Q: What is the target?

A: A sulfur carrier protein from Vibrio gazogenes, or possibly one domain of it. Its site is a patch of strands with neighbouring loops and a helix edge.

Q: The target sequence is: MEKISLVPSVVMMIAMTREDEMNIQIMLNEAVYTFPAGITLAQVISQLHLPEQGCVFALNEQVMTKSRWSQVMLNDGDQISLFQVIAGG

The starting design, an 89-residue minibinder, is: ELRRLARNGSPEAHGILDRAEQGMSEEEVEARIRRSRRIIEGLRRSAEREEDPEERRNYELARQQGLEIVEILRLILRQVRRAERRRNQ

In silico complex, binder last:
Amino acid sequence: MEKISLVPSVVMMIAMTREDEMNIQIMLNEAVYTFPAGITLAQVISQLHLPEQGCVFALNEQVMTKSRWSQVMLNDGDQISLFQVIAGG
Amino acid sequence: ELRRLARNGSPEAHGILDRAEQGMSEEEVEARIRRSRRIIEGLRRSAEREEDPEERRNYELARQQGLEIVEILRLILRQVRRAERRRNQ
């Protein structure tokens, strides 16, 4: 198992397989993130330190109004599109 | 050329161009265009329904970013199709 020491992501991948019941993977734009099962969109926004102002989110092609962020639970494989309208000037 | 377009784009535009440099199939590009158009329509409807002027403006600005993403994807599609024609010669 010496190859595990050379590829930390392989070790994380093995751990995720054993923890599939507790963790989910979501895609935010083109990056993959791992969160606990049951996490909401609002919690993801908080954990990634994204501003609540000047951002628009779509979950699986459905635009999520701000009032729904705390009500929407994410599932494994969910795709989030983020639009930062303030930073785009 | 496409990298210059990304400098003015959203984080999603940057990610799409990074993926294009790694190689995108014609089918993948077409699928992303369809996804982006569905999100753009959702943003339009959300702007029409939103009563808060600031949030309505955010949806309108996000829709404009989505349109720019589609234009970038159309340029990528042209390049992918051109490359396929060259391989077939």
């Amino acid at each position: 198992m010496e190859k595990i020491s050379l590829v930390p992501s392989v070790v994380m991948m093995i751990a995720m397989t054993r923890e599939d019941e507790m963790n989910i993977q979501i895609m935010l734009n083109e990056a993959v993130y791992t969160f606990p099962a049951g996490i909401t969109l609002a919690q993801v926004i908080s954990q990634l330190h994204l501003p609540e102002q000047g951002c628009v989110f779509a979950l699986n092609e459905q635009v999520m109004t701000k009032s729904r962020w705390s009500q929407v639970m994410l599932n494994d494989g969910d795709q989030i599109s983020l639009f930062q309208v303030i930073a785009g000037g | 050329e496409l990298r210059r377009l990304a400098r003015n784009g959203s984080p999603e535009a940057h990610g799409i161009l990074d993926r294009a440099e790694q190689g995108m199939s014609e089918e993948e590009v077409e699928a992303r265009i369809r996804r982006s158009r569905r999100i753009i329509e959702g943003l339009r409807r959300s702007a029409e329904r939103e009563e808060d002027p600031e949030e309505r403006r955010n949806y309108e600005l996000a829709r404009q970013q989505g349109l720019e993403i589609v234009e970038i994807l159309r340029l990528i599609l042209r390049q992918v199709r051109r490359a396929e024609r060259r391989r077939n010669q």

How do they meet?

A: Binder helices 3 and 4 cover the target's hydrophobic Val56, Ala58, Val63, Phe83 and Val85, while binder arginines meet its Glu30 and Glu61. All structures and binding effects here come from computation, not experiment. Each mutant is compared with the template, the best design so far.

Q: Binder Glu55 grazes target Lys66, and binder Gln65 hydrogen-bonds to the backbone of target Gln84. Are E55Q and Q65Y together predicted to help or hurt?

A: They hurt badly, leaving no reliable modelled pose. Losing a charge near the lysine or disturbing the backbone bond could be responsible.

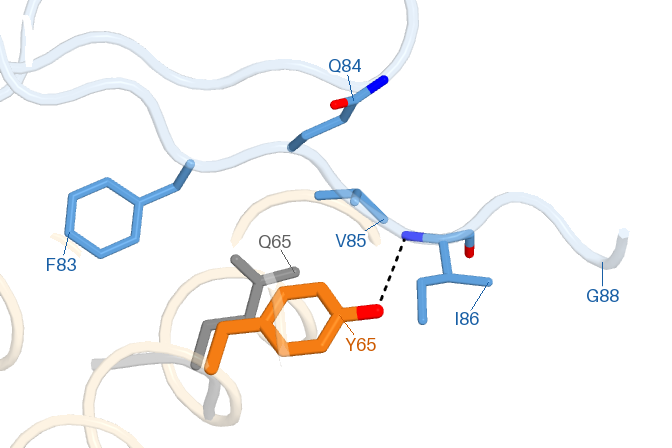
Q65Y, with the old side chain gray, the new one orange, and target residues including Phe83, Gln84 and Val85 blue. Here and below, any dashes link polar atoms that lie close in one sampled model; a bond that most other predictions lack is treated as absent in the text.

Q: Binder Leu43 rests on target Val63, and binder Asn58 on target Val85. Is the L43V, N58F mutant predicted to strengthen or weaken binding?

A: To weaken it, and its placement is uncertain. Valine may fall short, or phenylalanine may crowd its neighbours.

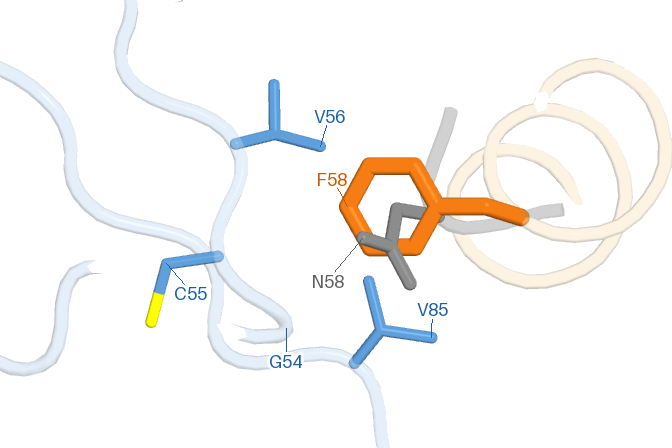
N58F beside target Gly54, Val56 and Val85.

Q: Binder Gly42 only brushes target Val63. Does modelled binding survive G42I intact?

A: No, it weakens sharply, with no dependable pose. A branched, greasy side chain probably fits poorly where helix 3 passes the target.

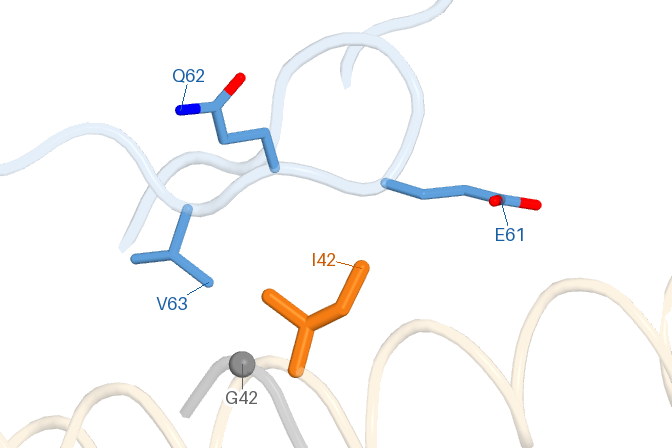
G42I beside target Glu61, Gln62 and Val63.

Q: Binder Ala62 sits against target Val56 and Phe83. Does A62L improve predicted binding, or is it a liability?

A: It's a liability. Leucine keeps both partners and adds target Gln84 and Val85, but binder Tyr59 loses target Val63. Other contacts shift too, suggesting that the extra bulk displaces a snugly seated helix.

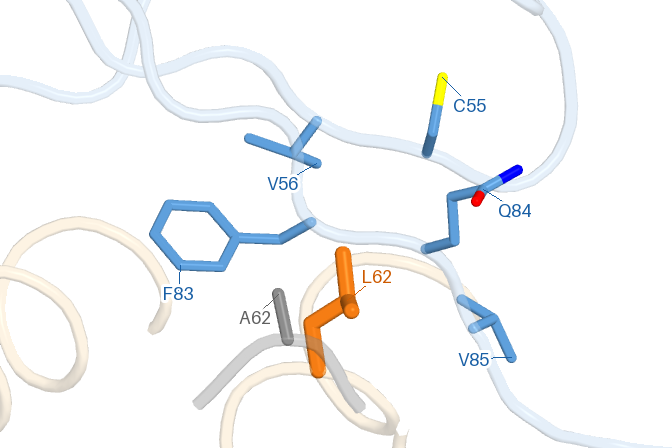
A62L among target Val56, Phe83, Gln84 and Val85.

Q: Binder Asn58 lies against target Val85, and binder Ile69 skims target Phe83. Does the N58V, I69L mutant show enhanced predicted affinity?

A: No, diminished, and no clear pose emerges. Both replacements tried for Asn58 are hydrophobic, so its polarity may matter, but neither comes alone.

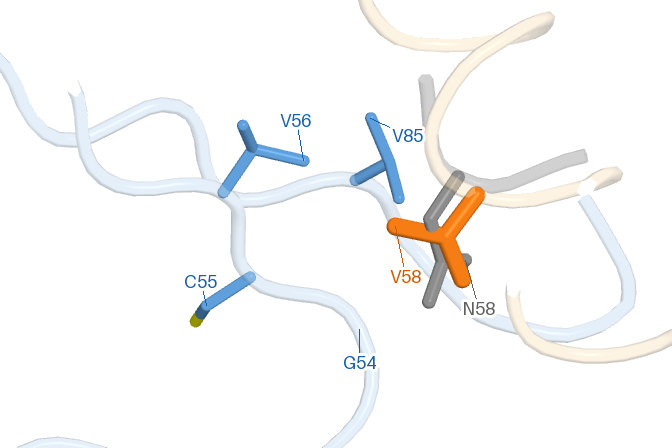
N58V near target Gly54, Val56 and Val85.

Q: G42F replaces the glycine near target Val63, and Q65Y the glutamine bonded to target Gln84's backbone. Would this mutant be expected to bind less well than the template?

A: Yes, far less well, without a trustworthy pose. Either ring might be too large for its place.

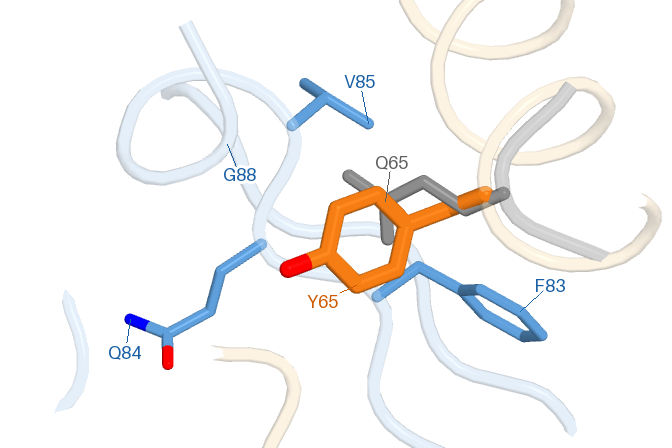
Q65Y laid onto the earlier design's pose, near target Phe83, Gln84 and Val85.

Q: Binder Ser46 has only a glancing contact with target Val63. Is S46A predicted to help or hurt?

A: It helps, and S46A enters the template. The contact stays marginal, so the gain may come from alanine's preference for helices, or from removing a hydroxyl beside a hydrophobic residue.

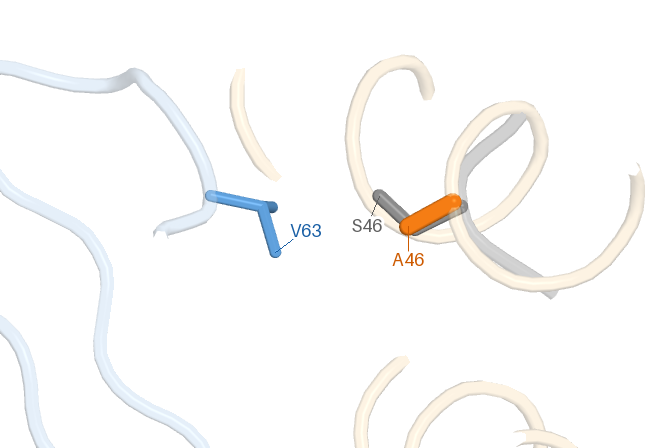
S46A beside target Val63.

Q: Binder Glu12, in helix 2, lightly touches target Asn29, Leu82 and Phe83. Is E12A predicted to strengthen or weaken binding?

A: To strengthen it, so the template takes E12A too. Alanine still brushes Asn29 and Leu82, and binder Arg19 now leans on target Glu30. Removing a long, charged side chain may let helix 2 settle near this acidic loop.

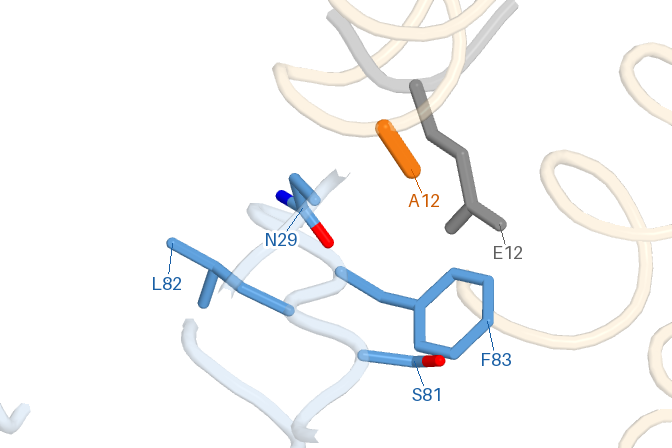
E12A near target Asn29, Ser81, Leu82 and Phe83.

Q: That Ala12 just reaches target Asn29 and Leu82. Does predicted binding survive A12V intact?

A: No, it weakens. Valine presses on target Asn29, Ser81 and Leu82, while binder Leu43 loses the template's contact with target Phe83. With alanine ahead of both glutamate and valine, this position seems to prefer something small.

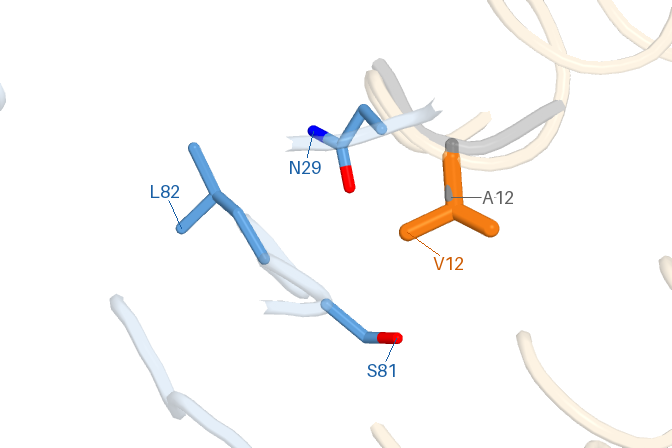
A12V against target Asn29, Ser81 and Leu82.

Q: Binder Arg19 rests on target Glu30, and binder Leu61 on target Val85. Do R19H and L61I improve modelled binding, or are they a liability?

A: A serious liability. Both contacts persist, histidine adds a hydrogen bond to Glu30, and binder Glu55 forms a salt bridge with target Lys66, though Leu43 leaves Phe83. The contacts don't explain so large a drop. Lost positive charge or isoleucine's poorer fit in a helix might contribute.

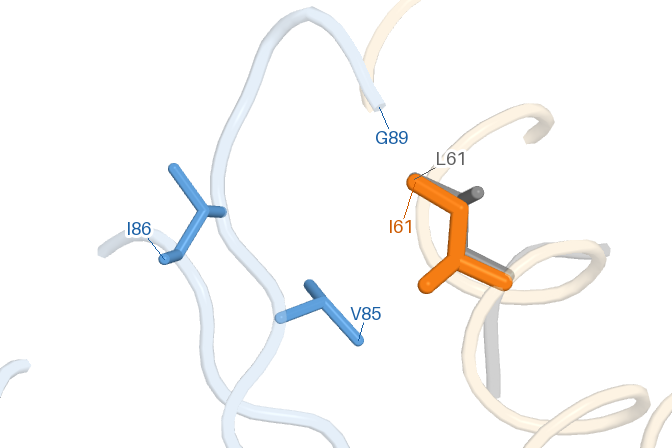
L61I near target Val85 and Ile86.

Q: Binder Arg86 has no lasting contact with the target. Does the R86A mutant show enhanced predicted affinity?

A: No, comparable, so the template stays. Alanine makes no steady contact either, and the position is probably too remote to matter. The Glu55 bridge to Lys66 reappears without evident benefit.

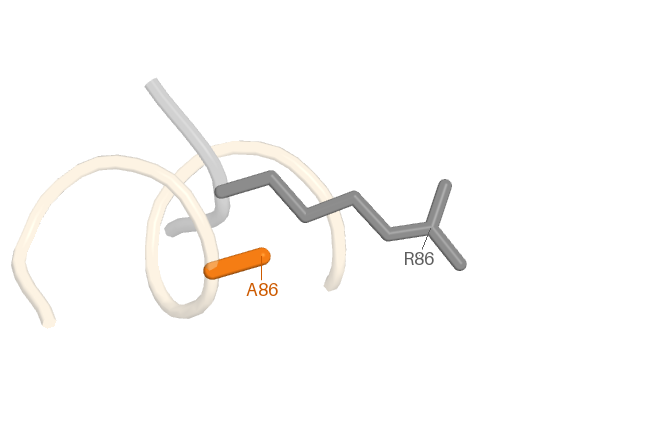
R86A, with no target residue close enough to draw.

Q: Binder Ser25, in a loop, makes no steady target contact, and binder Gly66 grazes target Phe83. Would the S25T, G66A mutant be expected to bind less well?

A: No, about as well, and neither swap is kept. Thr25 stays clear of the target. Ala66 nestles against Phe83 as binder Leu43 loses it, perhaps an even trade.

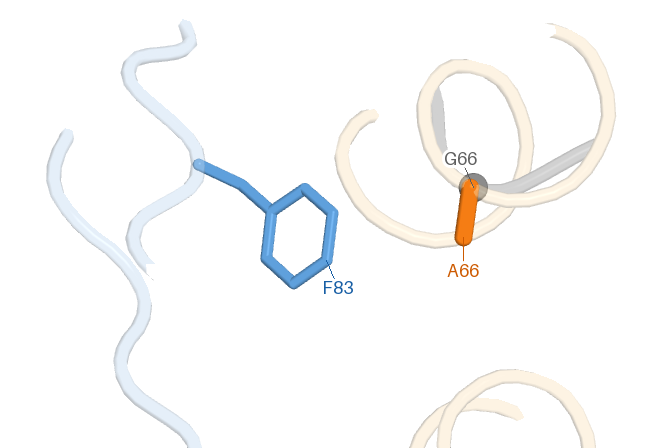
G66A beside target Phe83.

Q: In the template, binder Leu43 touches both target Val63 and Phe83. Is L43W predicted to help or hurt?

A: It hurts greatly, and the pose becomes unreliable. Tryptophan is probably too big for this space. Since the mutant carrying valine also falls behind, leucine may be about the size that fits.

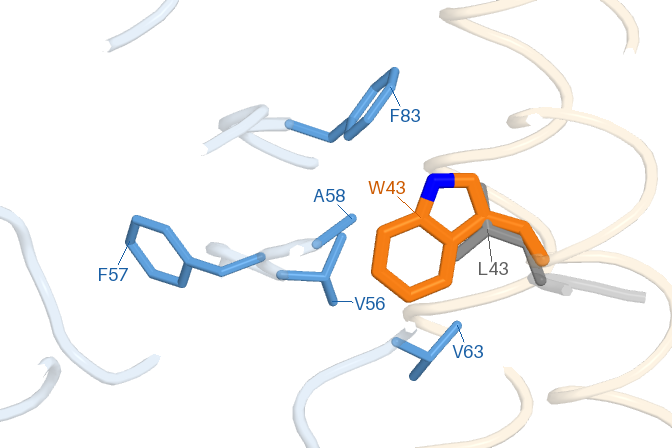
L43W among target Val56, Ala58, Val63 and Phe83.

Q: Binder Arg32 forms a salt bridge with target Glu30, and binder Gly42 skims target Val63. Are R32K and G42N predicted to strengthen or weaken binding?

A: Neither; predicted binding stays about the same, and the template stands. Lysine keeps the bridge, and asparagine hydrogen-bonds to the backbone of target Glu61. Position 42 can therefore hold a side chain. Asparagine may fit because it is modest and polar, unlike isoleucine or phenylalanine.

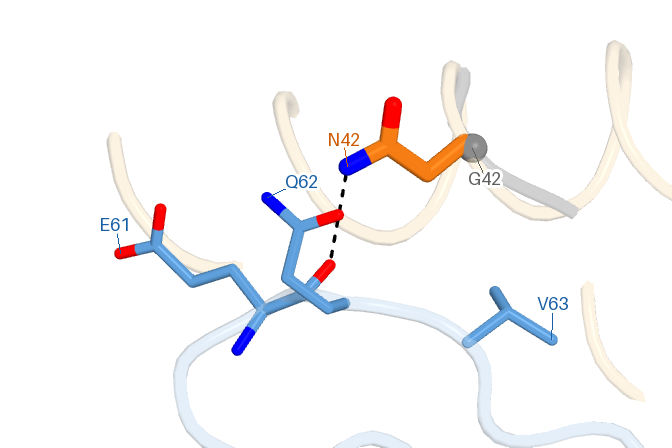
G42N beside target Glu61, Gln62 and Val63.

Q: The binder's own Glu30 and Ala31 have no steady target contacts. Does predicted binding survive E30L and A31V intact?

A: Yes, and it improves, so both join the template. Neither new residue holds a target contact. Elsewhere, binder Arg34 bridges to target Glu61, Glu55 bridges to Lys66, and Gln65 takes up a contact with Phe83 while Leu43 gives one up. The effect looks indirect: removing binder Glu30 might free Arg34, but neither swap can be credited alone.

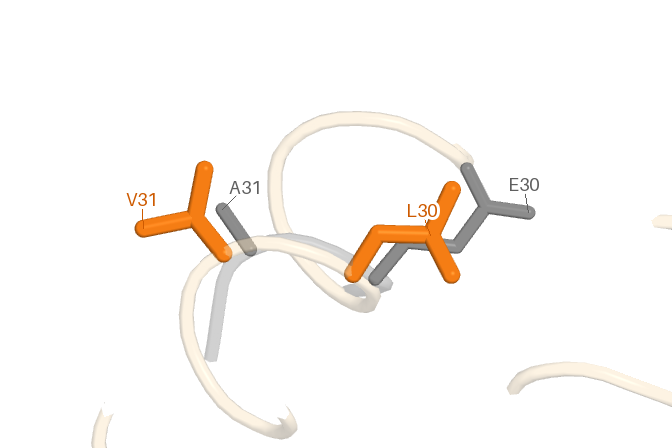
E30L and A31V, with no target residue close enough to draw.

Q: Binder Val31 makes no steady target contact, while binder Gln65 lies on target Phe83 and bonds to Gln84's backbone. Do V31R and Q65M improve predicted binding, or are they a liability?

A: They're a liability. Arg31 finds no target partner. Methionine touches Phe83, Gln84 and Val85 but cannot donate the hydrogen bond. Binder Arg34 also loses its bridge, and binder Ile16 loses contact with target Glu30. The missing backbone bond is a plausible cause, though V31R may share the blame.

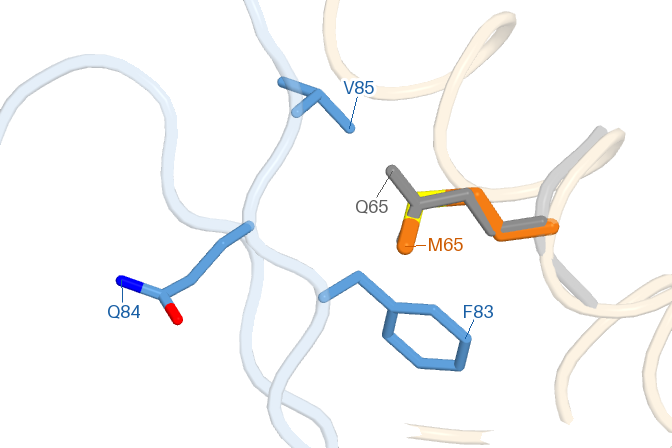
Q65M against target Phe83, Gln84 and Val85.

Q: Which design comes out best?

A: The template carrying E12A, E30L, A31V and S46A. It is predicted to bind far better than the start, with a confidently modelled interface.

Its sequence is: ELRRLARNGSPAAHGILDRAEQGMSEEEVLVRIRRSRRIIEGLRRAAEREEDPEERRNYELARQQGLEIVEILRLILRQVRRAERRRNQ

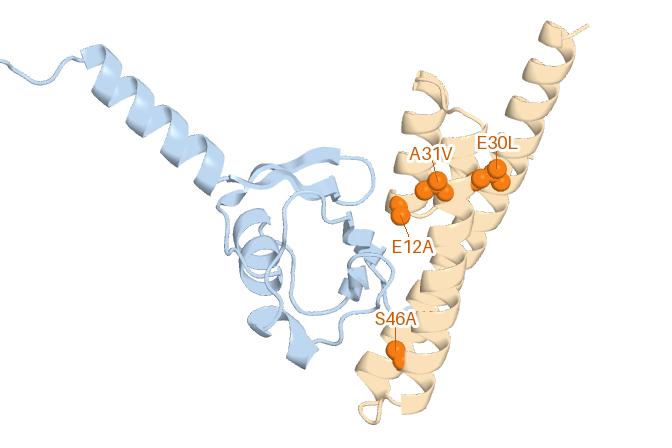
The final complex, with the target pale blue, the binder pale orange, and side chains that differ from the start as orange spheres.

Q: What does this target want from a binder?

A: The predictions favor a close-fitting hydrophobic centre. Binder Ile39, Leu43, Tyr59, Leu61 and Ala62 cover target Val56, Ala58, Val63, Phe83 and Val85. Polar Asn58 and Gln65 flank it, the glutamine bonding to target Gln84's backbone. Every mutant replacing either fares worse, though always with a second swap.

At the rim they favor positive side chains, with binder Arg19 and Arg32 at target Glu30, and Arg34, Arg35 and Arg38 at target Glu61. Binder Glu55 pairs with target Lys66, but that bridge alone is no sign of a better design.

They also favor alanine at binder positions 12 and 46, glycine or perhaps asparagine at 42, and Leu30 with Val31 just outside the interface. They argue against large hydrophobic residues at 42, tryptophan at 43, and extra bulk at 12 or 62, where added contacts come with weaker predicted binding.